Target: the bacterial toxin HicA

Target sequence: MRRKYKKTLELIFSRPVSGNVNWSDVVSLLKALGAEVDESRKGSRVGILLNGNVIIQHKPHPSPNMDKGAVESLRNFLIYCGVGL

Starting binder sequence: SLAELEAVMERKSQKLRRQIRELLKIIAENFDDKEKAREEIAKFERQFKAGYNDARAYLRRNAPTEDVFKNQLEDFEALGEFFLEIIYRPLQ

Here is the predicted structure of the unmutated complex.
């Protein structure tokens, strides 16, 4: 896995929860992990399919960074998908 | 309270996610049987419709505002619809 993706993954898993997780970096990481990411859905909704698991996430607006609750939800999703550090 | 409503809706979404995982397992176990796949997808569609109607009824009774009603229901709907779009692609 490329260093930039590892850095994003480390930030998602940081404790305490980081307020500096950039959404564009998350999308790049998810695609690198083999996820299907659909940003064309109604409102801020983004569909994510990874390793047979599906979630709907809301992209941040107007901030480029995910709120901490969304980061926690994403981290839990990645764990369910068998993705970790 | 709103927190209680969100917890109930999360449990309904988790049920839908489990139904999705079960369908994917069945399709993978029967990868060369398109008729079986179509049958199982049709069963899932009935489960999704039932789950949507259940979620809508719950939200109609319990959502404190129209915005909460719409946002919660649309999140549930998007989960199932996104998945259906993906799994119907190979069958087109």
């Amino acid at each position: 896995m490329r260093r930039k993706y590892k850095k994003t993954l480390e930030l998602i898993f940081s404790r305490p929860v980081s307020g500096n997780v950039n959404w564009s970096d998350v999308v790049s990481l998810l695609k690198a992990l083999g996820a299907e990411v659909d940003e064309s859905r109604k409102g801020s909704r983004v569909g994510i399919l990874l390793n047979g698991n599906v979630i709907i996430q809301h992209k941040p607006h107007p901030s480029p960074n995910m709120d901490k609750g969304a980061v926690e939800s994403l981290r839990n999703f990645l764990i369910y998908c068998g993705v970790g550090l | 309270s709103l927190a209680e409503l969100e917890a109930v809706m999360e449990r309904k979404s988790q049920k839908l996610r489990r139904q999705i995982r079960e369908l994917l397992k069945i399709i993978a176990e029967n990868f060369d049987d398109k008729e079986k796949a179509r049958e199982e997808i049709a069963k899932f569609e009935r489960q999704f419709k039932a789950g949507y109607n259940d979620a809508r009824a719950y939200l109609r009774r319990n959502a404190p505002t129209e915005d909460v009603f719409k946002n919660q229901l649309e999140d549930f709907e998007a989960l199932g619809e996104f998945f259906l779009e993906i799994i119907y692609r190979p069958l087109q």

All structures and binding outcomes here were predicted in silico by modelling the interface, and none was measured.

## Variant 1: E74→K

In the starting design, which served as the reference, binder E74 on helix 3 formed a salt bridge with target R45. E74→K scored far below the reference. No reliable pose emerged, probably because the edit placed a positive charge beside the arginine.

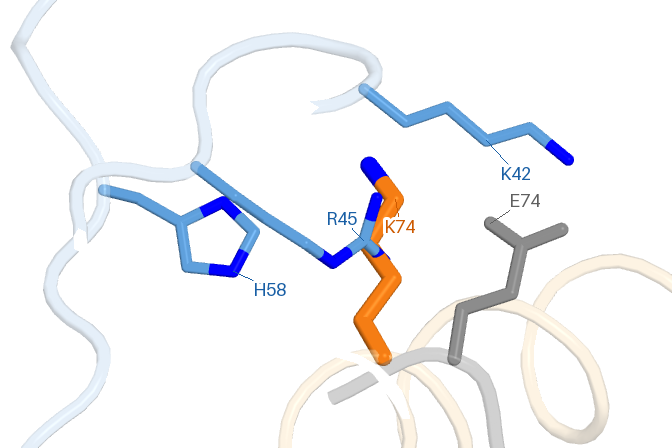
E74→K laid onto the reference pose, with the old side chain in gray, the new one in orange, and target K42, R45 and H58 in blue. The close-ups each come from a single predicted structure, whose polar contacts are dashed; the description keeps to bonds found in a majority of the models.

## Variant 2: E74→Y

E74→Y replaced the same partner of target R45 with a neutral aromatic residue. The edit was computed to be strongly unfavorable. The binder could not be placed with confidence, suggesting that losing the negative charge, or adding a ring, was costly even without charge reversal.

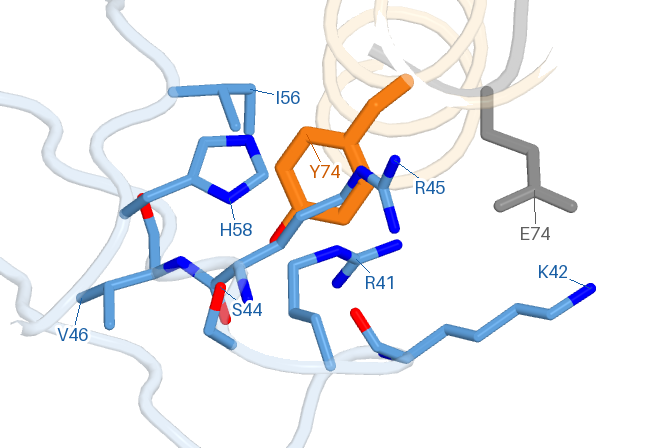
E74→Y laid onto the reference pose, near target R41, K42, R45 and H58.

## Variant 3: L79→N

L79→N put a polar amide on helix 3, where leucine had rested against target strand residues V54, I55 and I56. This variant fell far below the reference and lacked a dependable pose. Asparagine was presumably a poor cover for this hydrophobic surface.

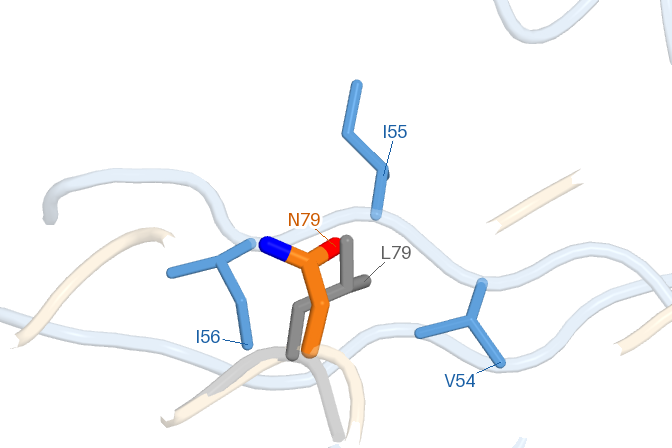
L79→N beside target V54, I55 and I56.

## Variant 4: L79→R

The leucine facing target V54, I55 and I56 became long and charged in L79→R. The computed effect was highly unfavorable. Again no pose was convincing, consistent with this patch needing a nonpolar partner.

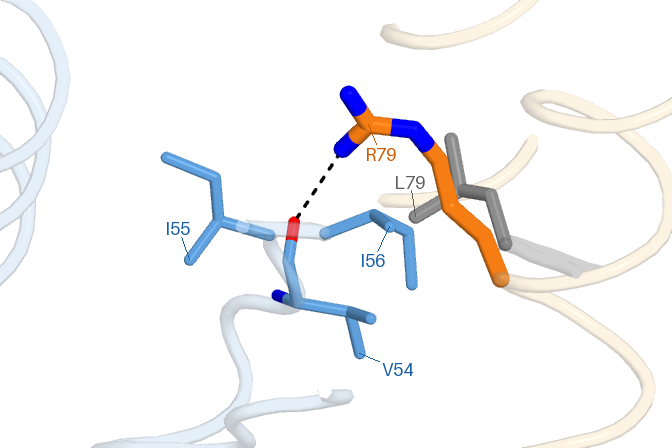
L79→R beside target V54, I55 and I56.

## Variant 5: I20→A

Binder I20, on helix 1, packed against target V54. I20→A scored above the starting design and became the reference. Alanine only grazed V54, while binder D75 gained packing against target H58. Removing bulk may have let helix 3 settle more closely onto the target.

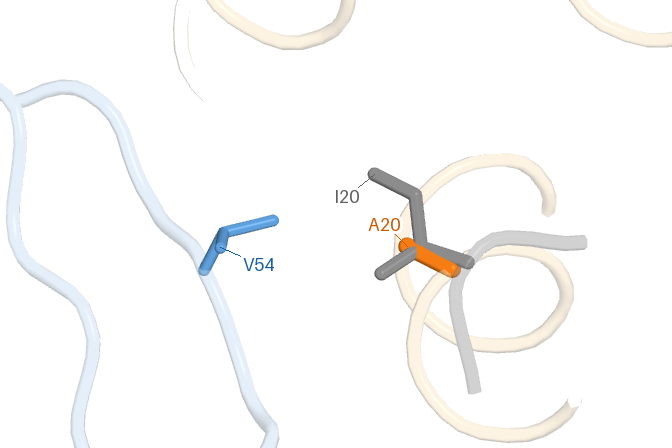
I20→A with target V54.

## Variant 6: N71→Y

N71→Y enlarged a helix 3 residue that, in the reference, only brushed target R45. It was computed to be very unfavorable. No trustworthy pose was available to show why, although the ring may have crowded the area around R45.

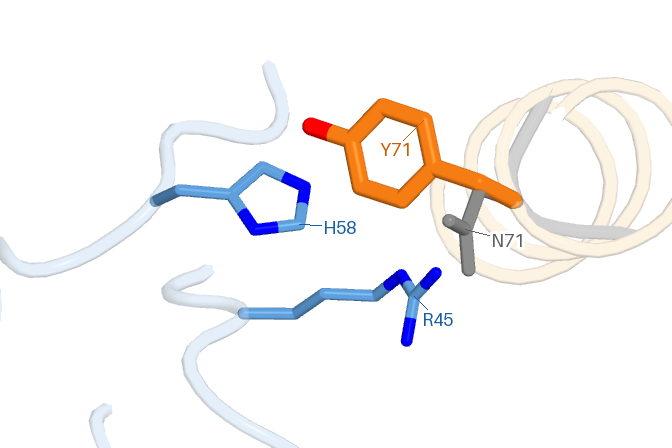
N71→Y laid onto the reference pose, near target R45 and H58.

## Variant 7: E85→Q

Binder E85, on helix 3, formed a salt bridge with target R41 but also lay near the like charge of target D38. Neutralizing it with E85→Q scored far below the reference. Glutamine hydrogen-bonded to R41, and binder F82 gained contact with target I56. The salt bridge apparently outweighed any repulsion from D38.

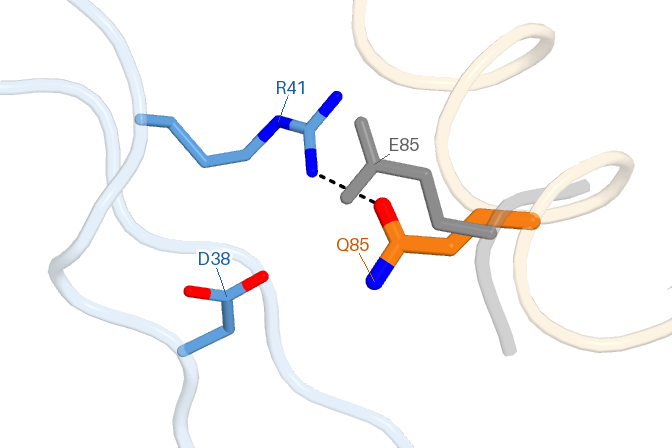
E85→Q with target D38 and R41.

## Variant 8: R21→S

R21→S shortened a helix 1 residue that lay against target N53. The variant scored about level with the reference and was not kept. Serine made a hydrogen bond to N53, which may have offset the lost packing.

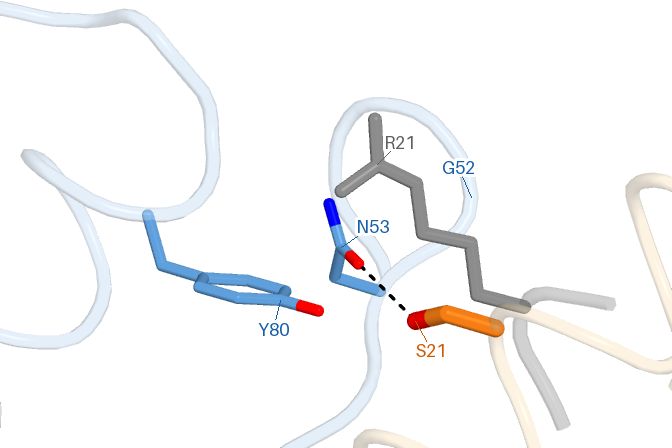
R21→S near target G52, N53 and Y80.

## Variant 9: I86→Y

On helix 3, binder I86 packed against target L49. I86→Y was computed to be roughly neutral, so the reference stood. Tyrosine also rested on L49, its ring seemingly offering comparable hydrophobic contact.

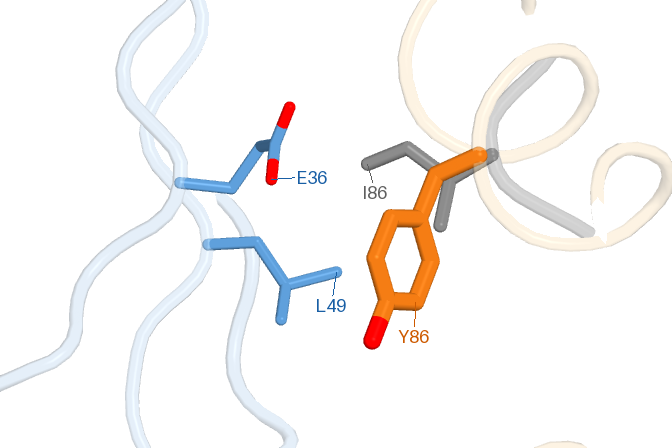
I86→Y with target E36 and L49.

## Variant 10: R18→Y

R18→Y altered a helix 1 residue in glancing contact with target Y80. It scored much like the reference and was not adopted. Tyrosine found no lasting partner on the target, suggesting that this position contributed little.

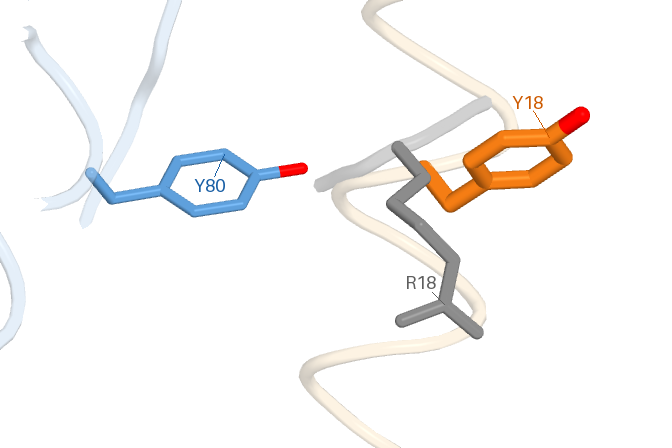
R18→Y near target Y80.

## Variant 11: R21→W

R21→W exchanged the flexible arginine resting on target N53 for a rigid indole. The edit was computed to be unfavorable. Tryptophan lay against target G52 instead, and binder R17 lost its packing on target V54. Since serine had been tolerated, the bulky ring was a likelier cause than the missing charge.

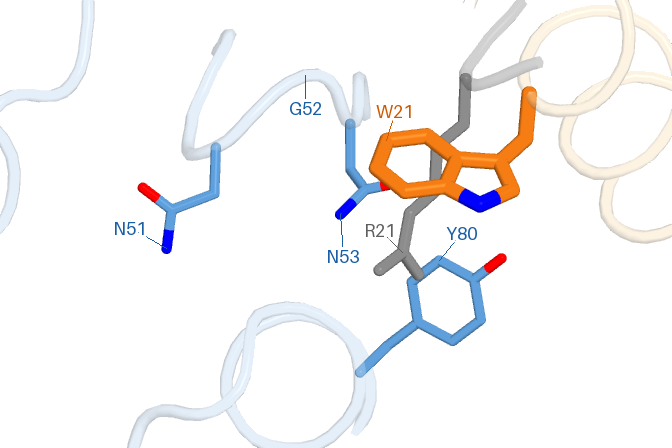
R21→W near target N51, G52, N53 and Y80.

## Variant 12: A78→M

Binder A78, on helix 3, sat against target I56. Lengthening it with A78→M put the variant far below the reference. Methionine reached target R41 and R45 as well as I56, and new hydrogen bonds joined binder R17 to the target V54 backbone and binder N71 to R45. However, binder R17, L24 and L79 lost their packing on target V54, G52 and I55, respectively. The larger side chain probably shifted the binder out of its close fit.

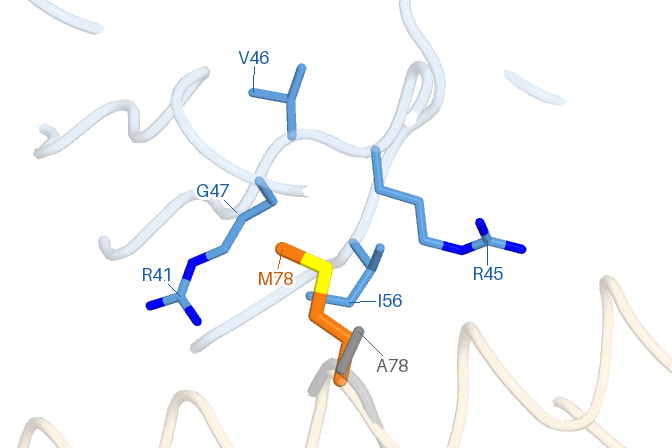
A78→M among target R41, R45, V46, G47 and I56.

## Variant 13: D75→T

Binder D75, on helix 3, formed a salt bridge with target R45, and both hydrogen-bonded to and packed against target H58. D75→T was computed to be strongly unfavorable. No reliable pose resulted, likely because a neutral, branched side chain could not serve both partners as the carboxylate had.

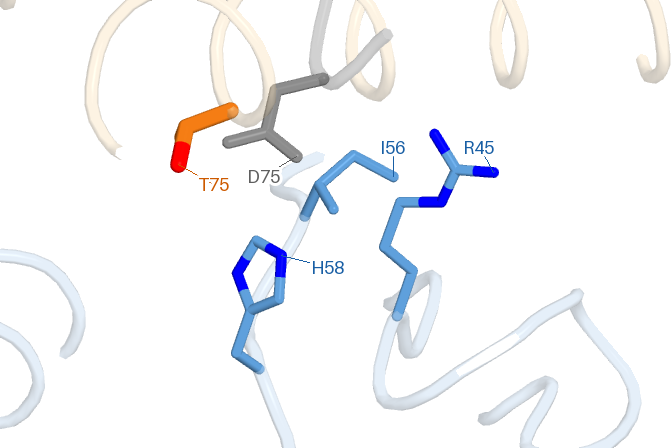
D75→T with target R45, I56 and H58.

## Variant 14: D75→S

D75→S placed a small, unbranched residue at the same site facing target R45 and H58. It too scored far below the reference, with its placement left uncertain. Together, the two edits pointed to the missing carboxylate rather than threonine's branching.

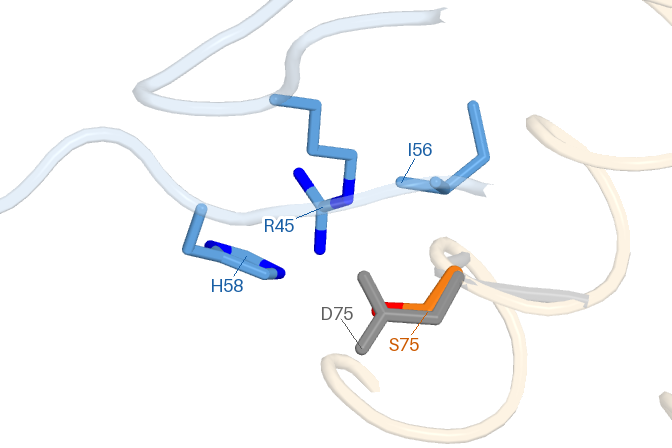
D75→S laid onto the reference pose, near target R45, I56 and H58.

## Variant 15: F83→A

F83→A removed a helix 3 ring that packed against target V54. Computed to be highly favorable, it joined I20→A in the new reference. Alanine scarcely reached V54, and binder F82 lost contact with target D38. These losses did not explain the gain, though crowding near V54 may have been relieved.

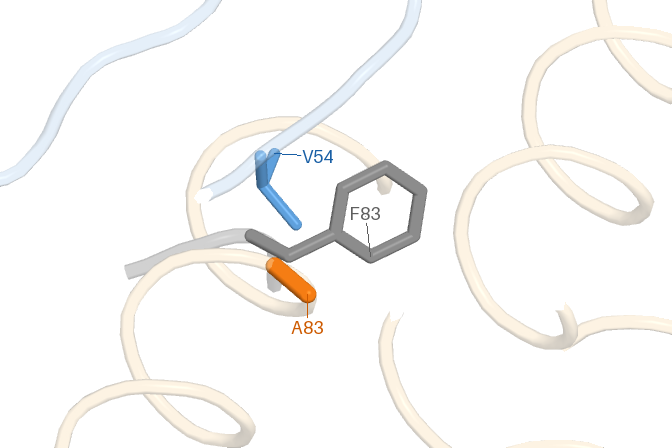
F83→A with target V54.

## Variant 16: I86→W

I86→W introduced the largest aromatic side chain where isoleucine met target L49. The variant scored far below the reference. Tryptophan packed against target L49 and E36, and binder F82 regained contact with target D38, but binder R89 lost its salt bridge to E36. The indole may have disrupted an ion pair that the smaller tyrosine, tested in an earlier reference, had spared.

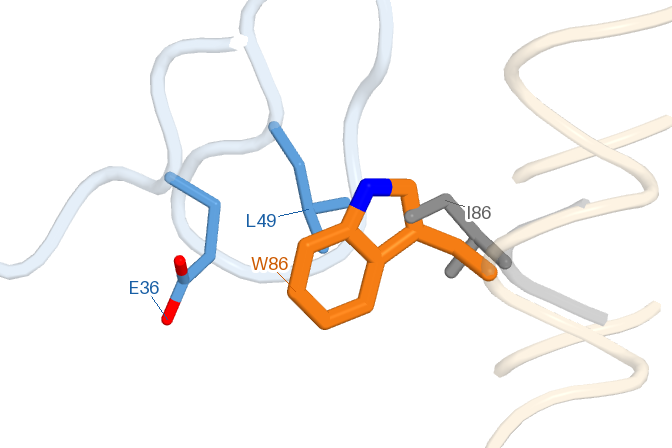
I86→W with target E36 and L49.

## Variant 17: I87→A

Binder I87, on helix 3, had no persistent contact with the target. I87→A scored above the reference and was carried forward. Alanine made no stable contact either, and binder L24 lost its packing on target G52. The contacts left this gain unexplained; altered packing within the binder was one possibility.

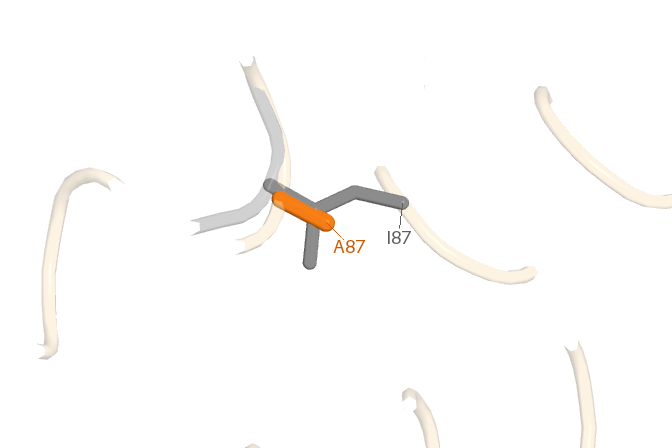
I87→A, with no target residue close enough to be drawn.

## Variant 18: E74→D

E74→D shortened an acidic side chain that now formed salt bridges with both target K42 and R45. The computed effect was about neutral, and glutamate was retained. Aspartate only brushed R45, and binder R21 lost a hydrogen bond to target N53. Set beside the lysine and tyrosine variants, this suggested that negative charge mattered more here than particular salt bridges.

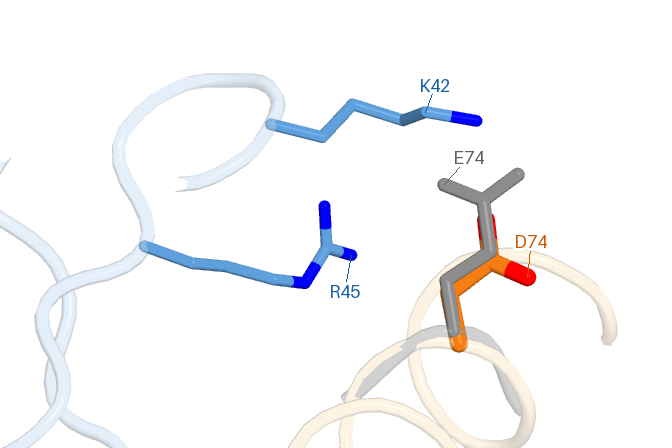
E74→D with target K42 and R45.

## Variant 19: F31→P

F31→P changed a binder loop residue that had no regular contact with the target. It scored on a par with the reference, which stayed in place. Proline likewise formed no lasting contact, and the loop presumably accommodated its restricted backbone.

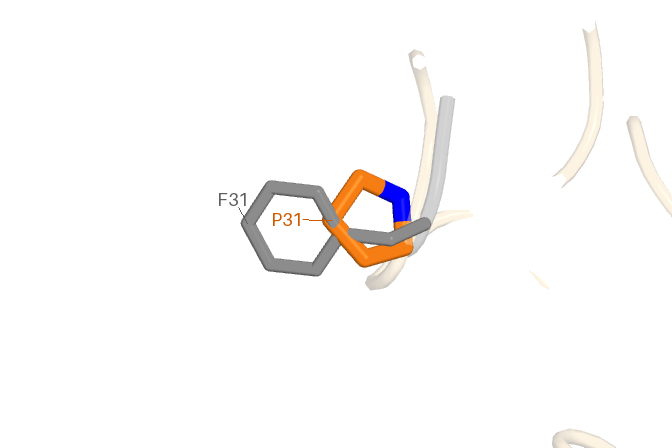
F31→P, with no target residue close enough to be drawn.

## Final design and target preferences

The best design was variant 17, combining I20→A, F83→A and I87→A. It scored far above the starting design, and its interface was predicted with confidence.

Final binder sequence: SLAELEAVMERKSQKLRRQARELLKIIAENFDDKEKAREEIAKFERQFKAGYNDARAYLRRNAPTEDVFKNQLEDFEALGEFALEIAYRPLQ

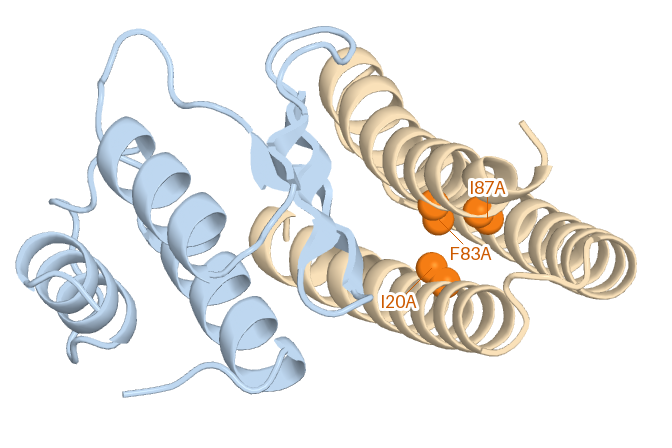
The final complex, with the target in pale blue, the binder in pale orange, and the side chains changed from the start as orange spheres.

The predictions favored a binder that laid helix 3 across the target's strands, with a hydrophobic center. Binder L79 covered target V54, I55 and I56, and neither a polar nor a charged replacement was tolerated. Binder A78 fitted against target I56 and was best left small. Binder F82, which was never edited, contacted target R41, G47, I48, L49, V54 and I56. Against target L49, binder position 86 accepted isoleucine or tyrosine.

Around this center, the predictions favored complementary charges: glutamate or aspartate at binder position 74 near target K42 and R45, aspartate at 75 for target R45 and H58, and glutamate at 85 for target R41. Binder R89 paired with target E36, although no edit tested that pair alone. From helix 1, binder R17 rested on target V54 and I55, while binder R21 met target N53 and Y80 at a position that had also accepted serine.

Predicted binding improved with alanine at binder positions 20 and 83, both beside target V54, and at 87, outside the direct contacts. The changes to avoid, according to the predictions, were removing the negative charge at binder positions 74, 75 or 85, making 79 polar, and adding bulk as tyrosine at 71, methionine at 78, or tryptophan at 21 or 86.